# A nanobody against a virion structural protein

How do you grip a surface that is partly greasy and partly polar? The site on our target, a viral virion structural protein, combines a short, largely nonpolar helix with loops that expose amides and backbone. Covering nonpolar atoms is favorable, but polar groups stripped of water need new partners. Every structure and every change in binding described here is computed, with none measured.

Target sequence: MATRPNIKLLKGVDNNVYALLNAQTGYPAVTVGAALRIQNKGGPDVYIQEGLASIEVNGGTTLTTNKQACTKSDAVGVIATCINNTIINVEVI

Starting nanobody: QVQLVESGGGLVQAGGSLRLSCAASGSISSAKQVGWYRQAPGKQRELVAAIYSSGRINYADSVKGRFTLSRDNAKNTVYLQMNSLKPEDTAVYYCNVYSGGNYWGQGTQVTVSS

The predicted pose of the binder on its target:
């Protein structure tokens, strides 16, 4: 099974993880609500929250370098934020 | 910054059709996601249909075969053709564009009477 490419996260914006996955050409479609394993592959901290709302200051799950977290099945969205541009790896589980 | 204006909502009998339109203030041709969400009272906003920059189109299972998403990049407009409407489709429908940021319209009410 081929590993899915890393996703670039832009600082200062609500990065829509399902949309970024589905924008990847040549990889399987990702159903919104599929459970995701998300790993921080960069240096800056990444903040993850289920839903479509912006993550408040000190909100969400913090992923430091190389840490990972899983989202639940049936999330209506997944938002990722970061204070500096970085990368994450995301796989459907 | 993109502004989105929905139109075409209203009251319709079950089995009827509506066409929603969403006019964008800027180009949507390079957006990562363009589509429609809906929110019924007491529920979370959910994806109805999205078209991605990859060319992929996703539909919620509950609307497959009944709804058709399309866009006209020259007019910066997104359309949702809704056929065979059911009372369960009653919701506020929101246009969405994800392009460097996540943009939402004001919503248009769709009400399907039995």
């Amino acid at each position: 099974m081929a590993t899915r490419p890393n996703i670039k996260l832009l600082k200062g914006v609500d990065n829509n993880v399902y949309a970024l996955l589905n924008a990847q050409t040549g990889y399987p479609a990702v159903t919104v609500g599929a459970a995701l394993r998300i790993q921080n592959k960069g240096g800056p901290d990444v903040y993850i929250q289920e839903g479509l709302a912006s993550i408040e200051v000190n909100g969400g799950t913090t992923l430091t370098t190389n840490k990972q977290a899983c989202t639940k099945s049936d999330a209506v969205g997944v938002i990722a934020t970061c204070i500096n541009n970085t990368i994450i790896n995301v796989e459907v589980i | 910054q993109v502004q989105l204006v929905e139109s075409g909502g209203g009251l319709v009998q079950a089995g009827g059709s509506l066409r929603l339109s969403c006019a964008a203030s800027g180009s949507i041709s390079s957006a990562k996601q363009v589509g429609w969400y809906r929110q019924a009272p007491g529920k979370q906003r959910e994806l109805v249909a999205a078209i991605y920059s990859s060319g992929r189109i996703n539909y919620a299972d509950s609307v497959k075969g009944r709804f058709t998403l399309s866009r006209d990049n020259a007019k910066n407009t997104v359309y949702l053709q809704m056929n065979s409407l059911k009372p369960e489709d009653t919701a506020v429908y929101y246009c969405n564009v994800y392009s460097g940021g996540n943009y939402w319209g004001q919503g248009t009410q769709v009400t399907v009477s039995s």

Numbering runs sequentially along each chain, without an antibody scheme. Each trial alters the template, meaning the best design so far. Substitutions are always in the binder.

## Trial 1: Y52H

Can histidine stand in for tyrosine in CDR2?

Prediction: The variant underperforms in silico by a wide margin. Binder Tyr52 rests against Ala19 and Asn22 of the target helix, whereas the histidine version finds no reliable placement. A smaller, more polar ring may cover this patch poorly.

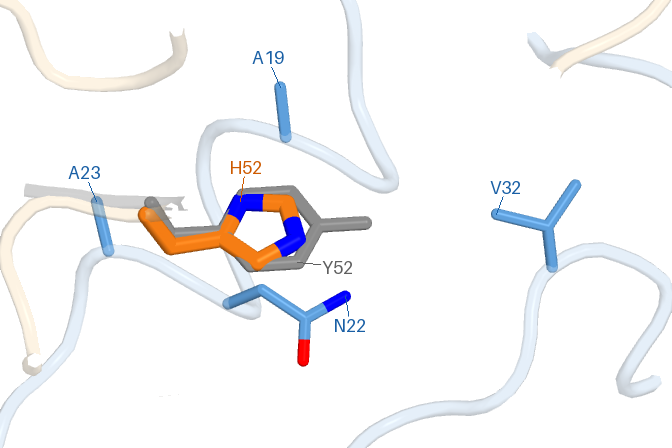
Y52H near target Ala19 and Asn22, with the old side chain gray, the new one orange and target residues blue. Each close-up shows one of several predicted models, with close polar atoms joined by dashes; some don't hold up in repeat predictions, and the text doesn't count them.

## Trial 2: S54E

What happens when a CDR2 serine becomes glutamate?

Prediction: It severely underperforms in silico. Binder Ser54 hydrogen-bonds to the backbone of target Asn22 and touches Ala23; with glutamate, the complex is too uncertain to read. A longer, charged side chain that cannot donate a hydrogen bond plausibly fits badly at the helix end.

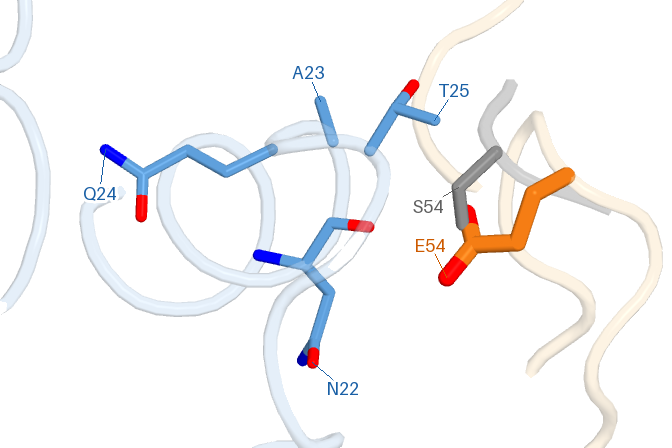
S54E beside target Asn22, Ala23 and Gln24.

## Trial 3: G100R

How does arginine fare in place of a CDR3 glycine?

Prediction: G100R outperforms the template in silico and is carried forward. The glycine only grazes target Val13, and the arginine just brushes Leu10 and Val13. Elsewhere, binder framework Tyr37 gains a hydrogen bond to target Asn16, so the benefit may be indirect, perhaps through a change in loop shape.

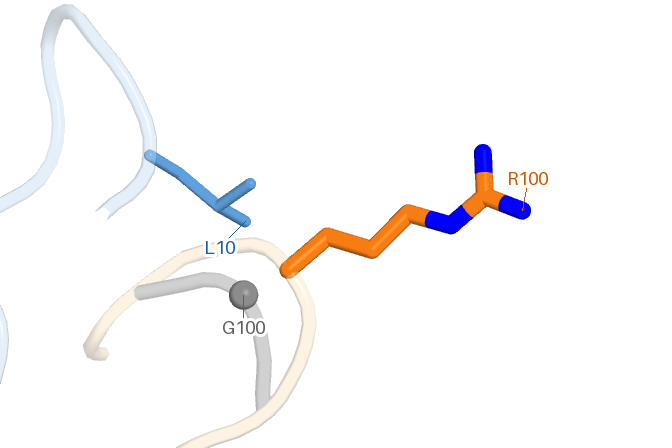
G100R near target Leu10.

## Trial 4: Y52T

Would threonine serve at CDR2 position 52?

Prediction: In silico, it underperforms badly. No dependable binding arrangement emerges. Threonine retains a hydroxyl but is probably too short to replace the ring lying against target Ala19 and Asn22.

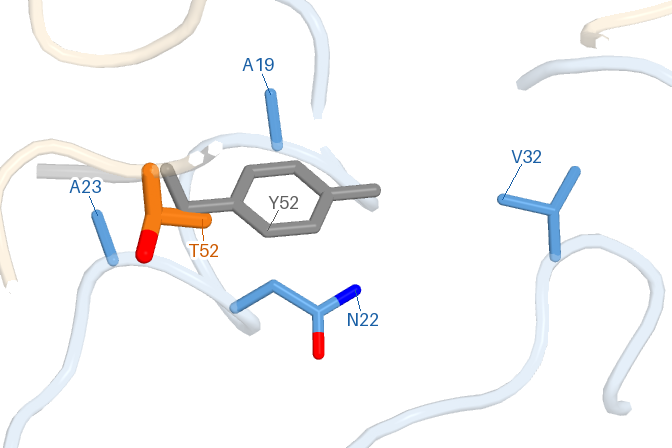
Y52T, laid onto the earlier design's pose, near target Ala19 and Asn22.

## Trial 5: Y52F

And phenylalanine at the same position?

Prediction: This variant also heavily underperforms in silico. The ring that meets target Ala19 and Asn22 is preserved, yet the nanobody's placement becomes uncertain. Together, the three replacements suggest that ring and hydroxyl both matter, although tyrosine's contacts reveal no hydrogen bond to the target that would explain this.

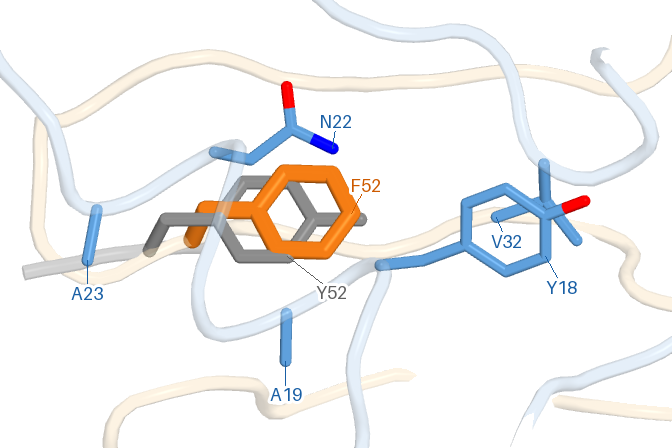
Y52F near target Tyr18, Ala19 and Asn22.

## Trial 6: Y98R

Can arginine take over from a CDR3 tyrosine?

Prediction: Y98R underperforms in silico, and the gap is large. Binder Tyr98 spreads across target Asn15, Asn16, Ala19 and Leu20 and hydrogen-bonds to the Asn16 backbone. Arginine yields no trustworthy complex, possibly because a flexible, charged chain is a poor cover for this partly nonpolar patch.

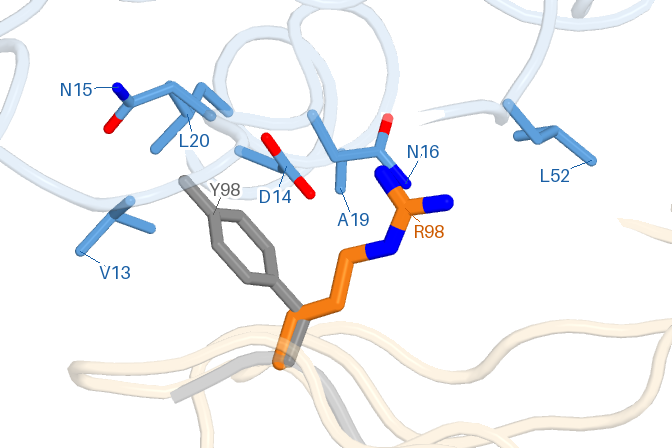
Y98R, laid onto the earlier design's pose, near target Asn15, Asn16, Ala19 and Leu20.

## Trial 7: N58D

What does exchanging an amide for an acid do in CDR2?

Prediction: The aspartate version outperforms in silico and becomes the template. Both side chains merely skim target Val32, so the contacts do not explain the gain.

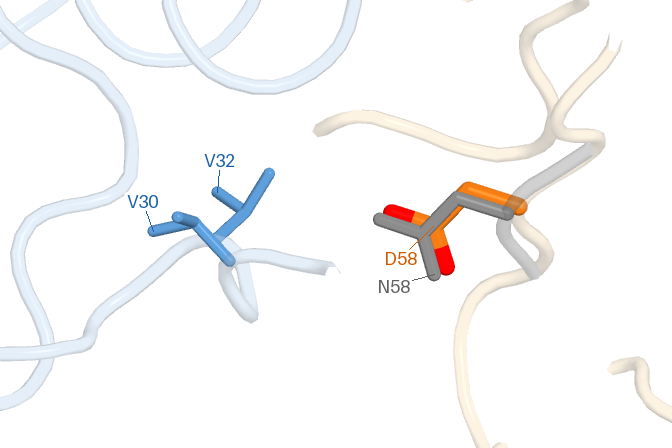
N58D near target Val30 and Val32.

## Trial 8: Y98F

What follows from removing the hydroxyl at CDR3 position 98?

Prediction: Phenylalanine outperforms tyrosine in silico, and we keep it. In this template, the tyrosine hydrogen-bonds to target Asn15 and the Asn16 backbone. Phenylalanine gives up both bonds but still covers Asn15, Asn16, Ala19 and Leu20, while binder Arg56 stops leaning on target Asn22. The ring seems to be what counts; the hydrogen bonds may not repay the cost of taking the hydroxyl out of water.

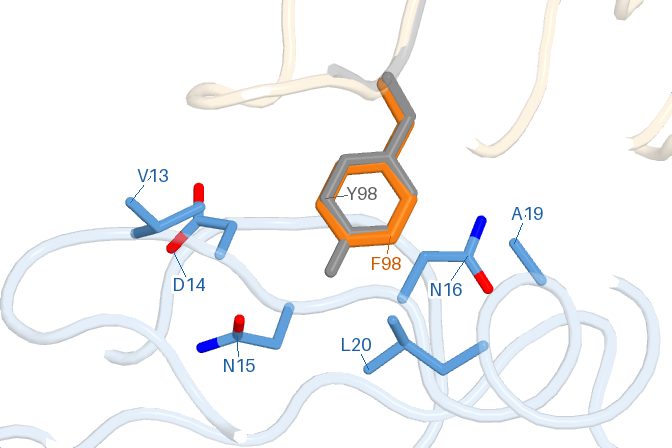
Y98F against target Asn15, Asn16, Ala19 and Leu20.

## Trial 9: S54T, R56W and N102Y

How do two CDR2 substitutions and one in CDR3 work together?

Prediction: The combination markedly underperforms in silico. Binder Thr54 preserves serine's contacts. Trp56 lies against target Asn22, Ala29 and Val30 but lacks arginine's hydrogen bond to the Tyr27 backbone. Binder Tyr102 touches target Asn16 and Ile79, abandoning asparagine's bond to the Asp14 backbone.

Elsewhere, binder Gln33 replaces Tyr37 in bonding to target Asn16, binder Leu47 meets target Val32, and binder Asp58 bonds to that valine's backbone. The new contacts apparently fail to offset the lost bonds, but no single substitution can be blamed.

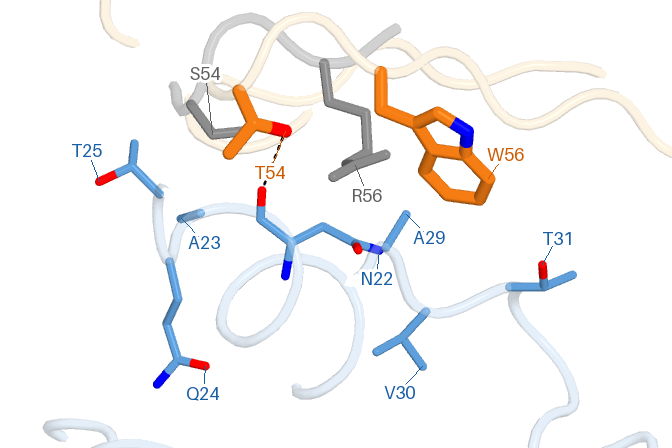
R56W and S54T near target Asn22, Ala23, Ala29 and Val30.

## Trial 10: N102L

Does leucine suit CDR3 position 102?

Prediction: Alone, N102L underperforms by a large margin in silico. Leucine still touches target Asp14 but cannot reproduce asparagine's hydrogen bond to its backbone, and binder Tyr37 loses its bond to target Asn16. As with tyrosine here, bulk appears to be no replacement for a well-placed amide.

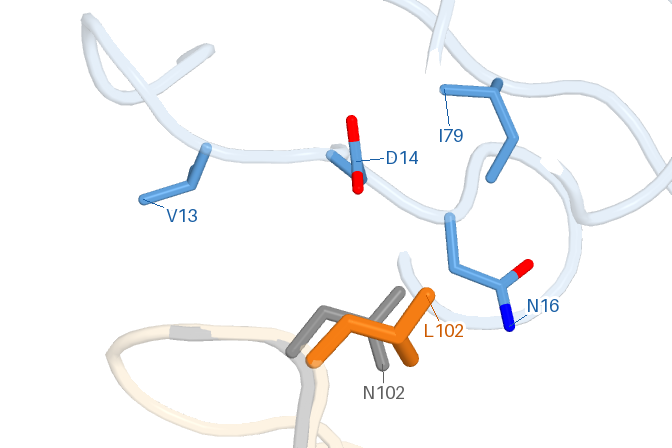
N102L near target Asp14, Asn16 and Ile79.

## Trial 11: R100K

Are lysine and arginine interchangeable at CDR3 position 100?

Prediction: The two are about level in silico, so arginine stays. Each makes only glancing contact with target Leu10 and Val13, and with lysine, binder Arg56 touches target Asn22 again. Arginine's particular head group seems unnecessary.

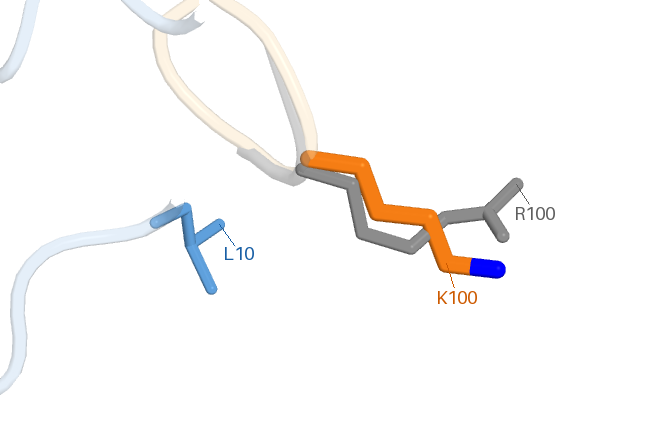
R100K near target Leu10.

## Trial 12: Q33A, F98G and S99T

What comes of alanine in CDR1 with glycine and threonine in CDR3?

Prediction: This set greatly underperforms in silico. Binder Ala33 hardly reaches target Ala19, where glutamine sat snugly. Gly98 keeps none of phenylalanine's persistent contacts, and Thr99 loses serine's faint touch on target Leu10. Removing the ring is a likely cause, though this trial does not isolate it.

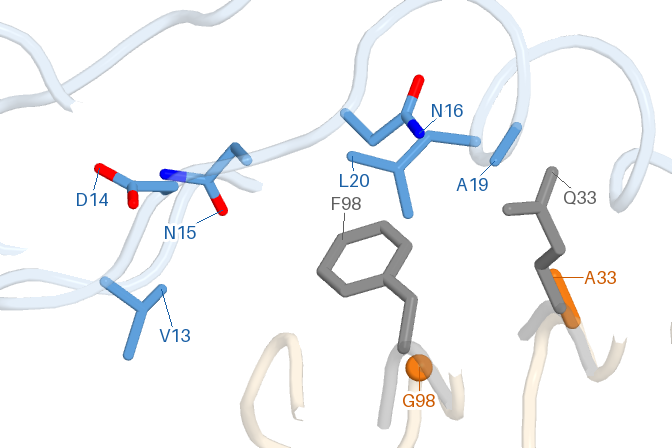
F98G and Q33A near target Asn15, Asn16, Ala19 and Leu20.

## Trial 13: F98V

Can valine do the job at CDR3 position 98?

Prediction: Valine underperforms phenylalanine sharply in silico. The ring spans target Asn15, Asn16, Ala19 and Leu20, while the valine variant has no credible docking position. Being nonpolar is apparently insufficient without a broad, flat side chain.

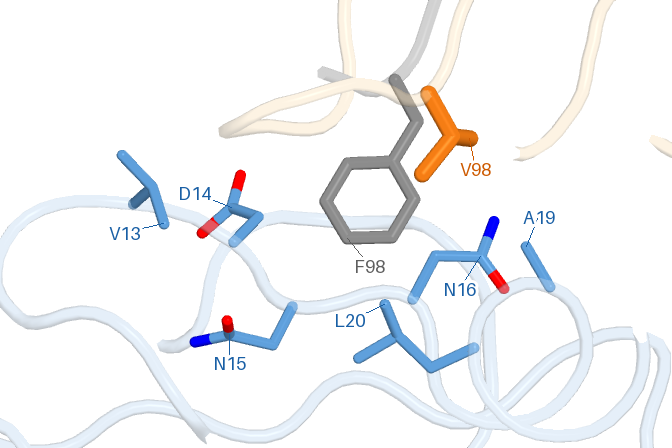
F98V near target Asn15, Asn16, Ala19 and Leu20.

## Trial 14: K32Y, R56K and I57T

What about tyrosine in CDR1 with lysine and threonine in CDR2?

Prediction: Together they outperform the template in silico, and all three are carried forward. Binder Tyr32 covers target Leu20 and Ala23, as lysine did. Lys56 retains arginine's contact with target Ala29 and its bond to the Tyr27 backbone, and adds bonds to the backbones of Asn22 and Gln24. Neither residue at binder position 57 engages the target consistently. Lysine's ammonium group may nest well among backbone carbonyls, but the credit belongs to the set.

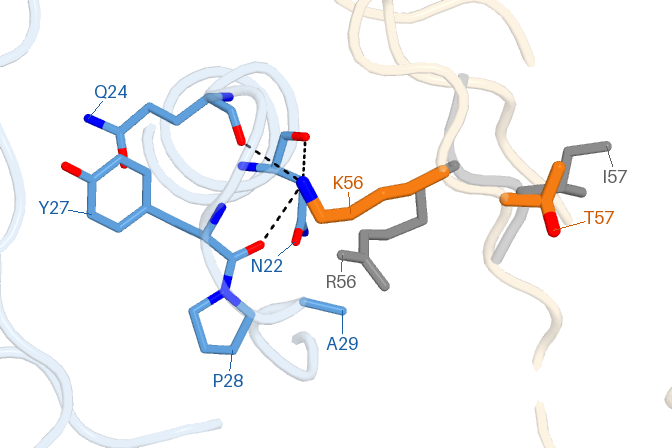
R56K and I57T near target Asn22, Gln24, Tyr27 and Ala29.

## Trial 15: Q33V

How does valine compare with glutamine in CDR1?

Prediction: Q33V underperforms in silico. Both residues touch target Ala19, but binder Tyr32 loses target Ala23 and binder Tyr37 loses its bond to target Asn16. Binder Leu47 gains contact with target Val32, while binder Lys56 approaches the like-charged target Arg4. The shorter, branched side chain may shift the whole interface slightly.

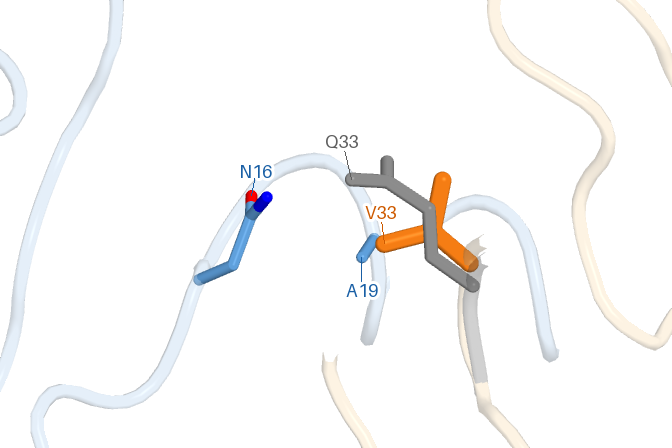
Q33V near target Asn16 and Ala19.

## Trial 16: Y32K, K56R and F98Y

What if one position in each CDR returns to its starting residue?

Prediction: In silico, the triple reversion underperforms by far. Binder Lys32 keeps target Leu20 but loses Ala23. Arg56 bonds to the backbones of target Asn22 and Tyr27 but misses Gln24, and Tyr98 covers the same patch as phenylalanine without hydrogen-bonding to it. The result agrees with trials 8 and 14, without separating the three effects.

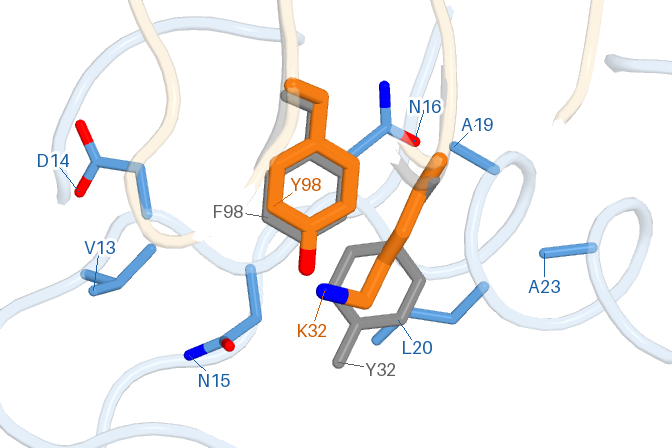
F98Y and Y32K near target Asn16, Ala19, Leu20 and Ala23.

## What this target wants

The best design comes from trial 14 and carries K32Y, R56K, I57T, N58D, Y98F and G100R. It far outperforms the starting nanobody in silico, with a confidently modelled interface.

Final nanobody: QVQLVESGGGLVQAGGSLRLSCAASGSISSAYQVGWYRQAPGKQRELVAAIYSSGKTDYADSVKGRFTLSRDNAKNTVYLQMNSLKPEDTAVYYCNVFSRGNYWGQGTQVTVSS

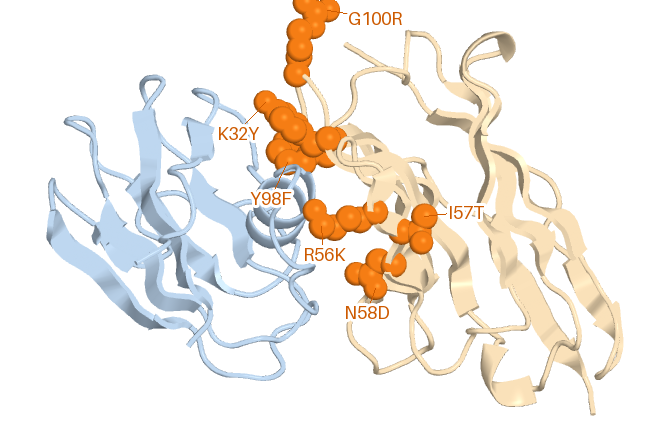
The final complex, with the target pale blue, the binder pale orange and side chains that differ from the start as orange spheres.

The predictions favor aromatic cover for the target helix: binder Phe98 over Ala19, Leu20 and the neighboring Asn15 and Asn16, and specifically tyrosine at binder position 52, against Ala19 and Asn22. Binder Tyr32 and Gln33 complete this cover, though Tyr32 is supported only in combination.

Around the helix, they favor polar partners for the target backbone: a small hydroxyl at binder position 54 for Asn22, asparagine at 102 for Asp14 and, as part of a set, lysine at 56 for Asn22, Gln24 and Tyr27. In the framework, binder Tyr37 bonds to target Asn16 and joins Arg45 against target Leu52, while binder Gln44 meets target Val76. At the margins, aspartate at binder position 58 and either arginine or lysine at 100 are preferred, despite little direct contact.

The predictions argue against replacing binder Tyr52, shrinking or charging position 98, putting glutamate at 54 or valine at 33, and trading backbone hydrogen bonds for nonpolar bulk.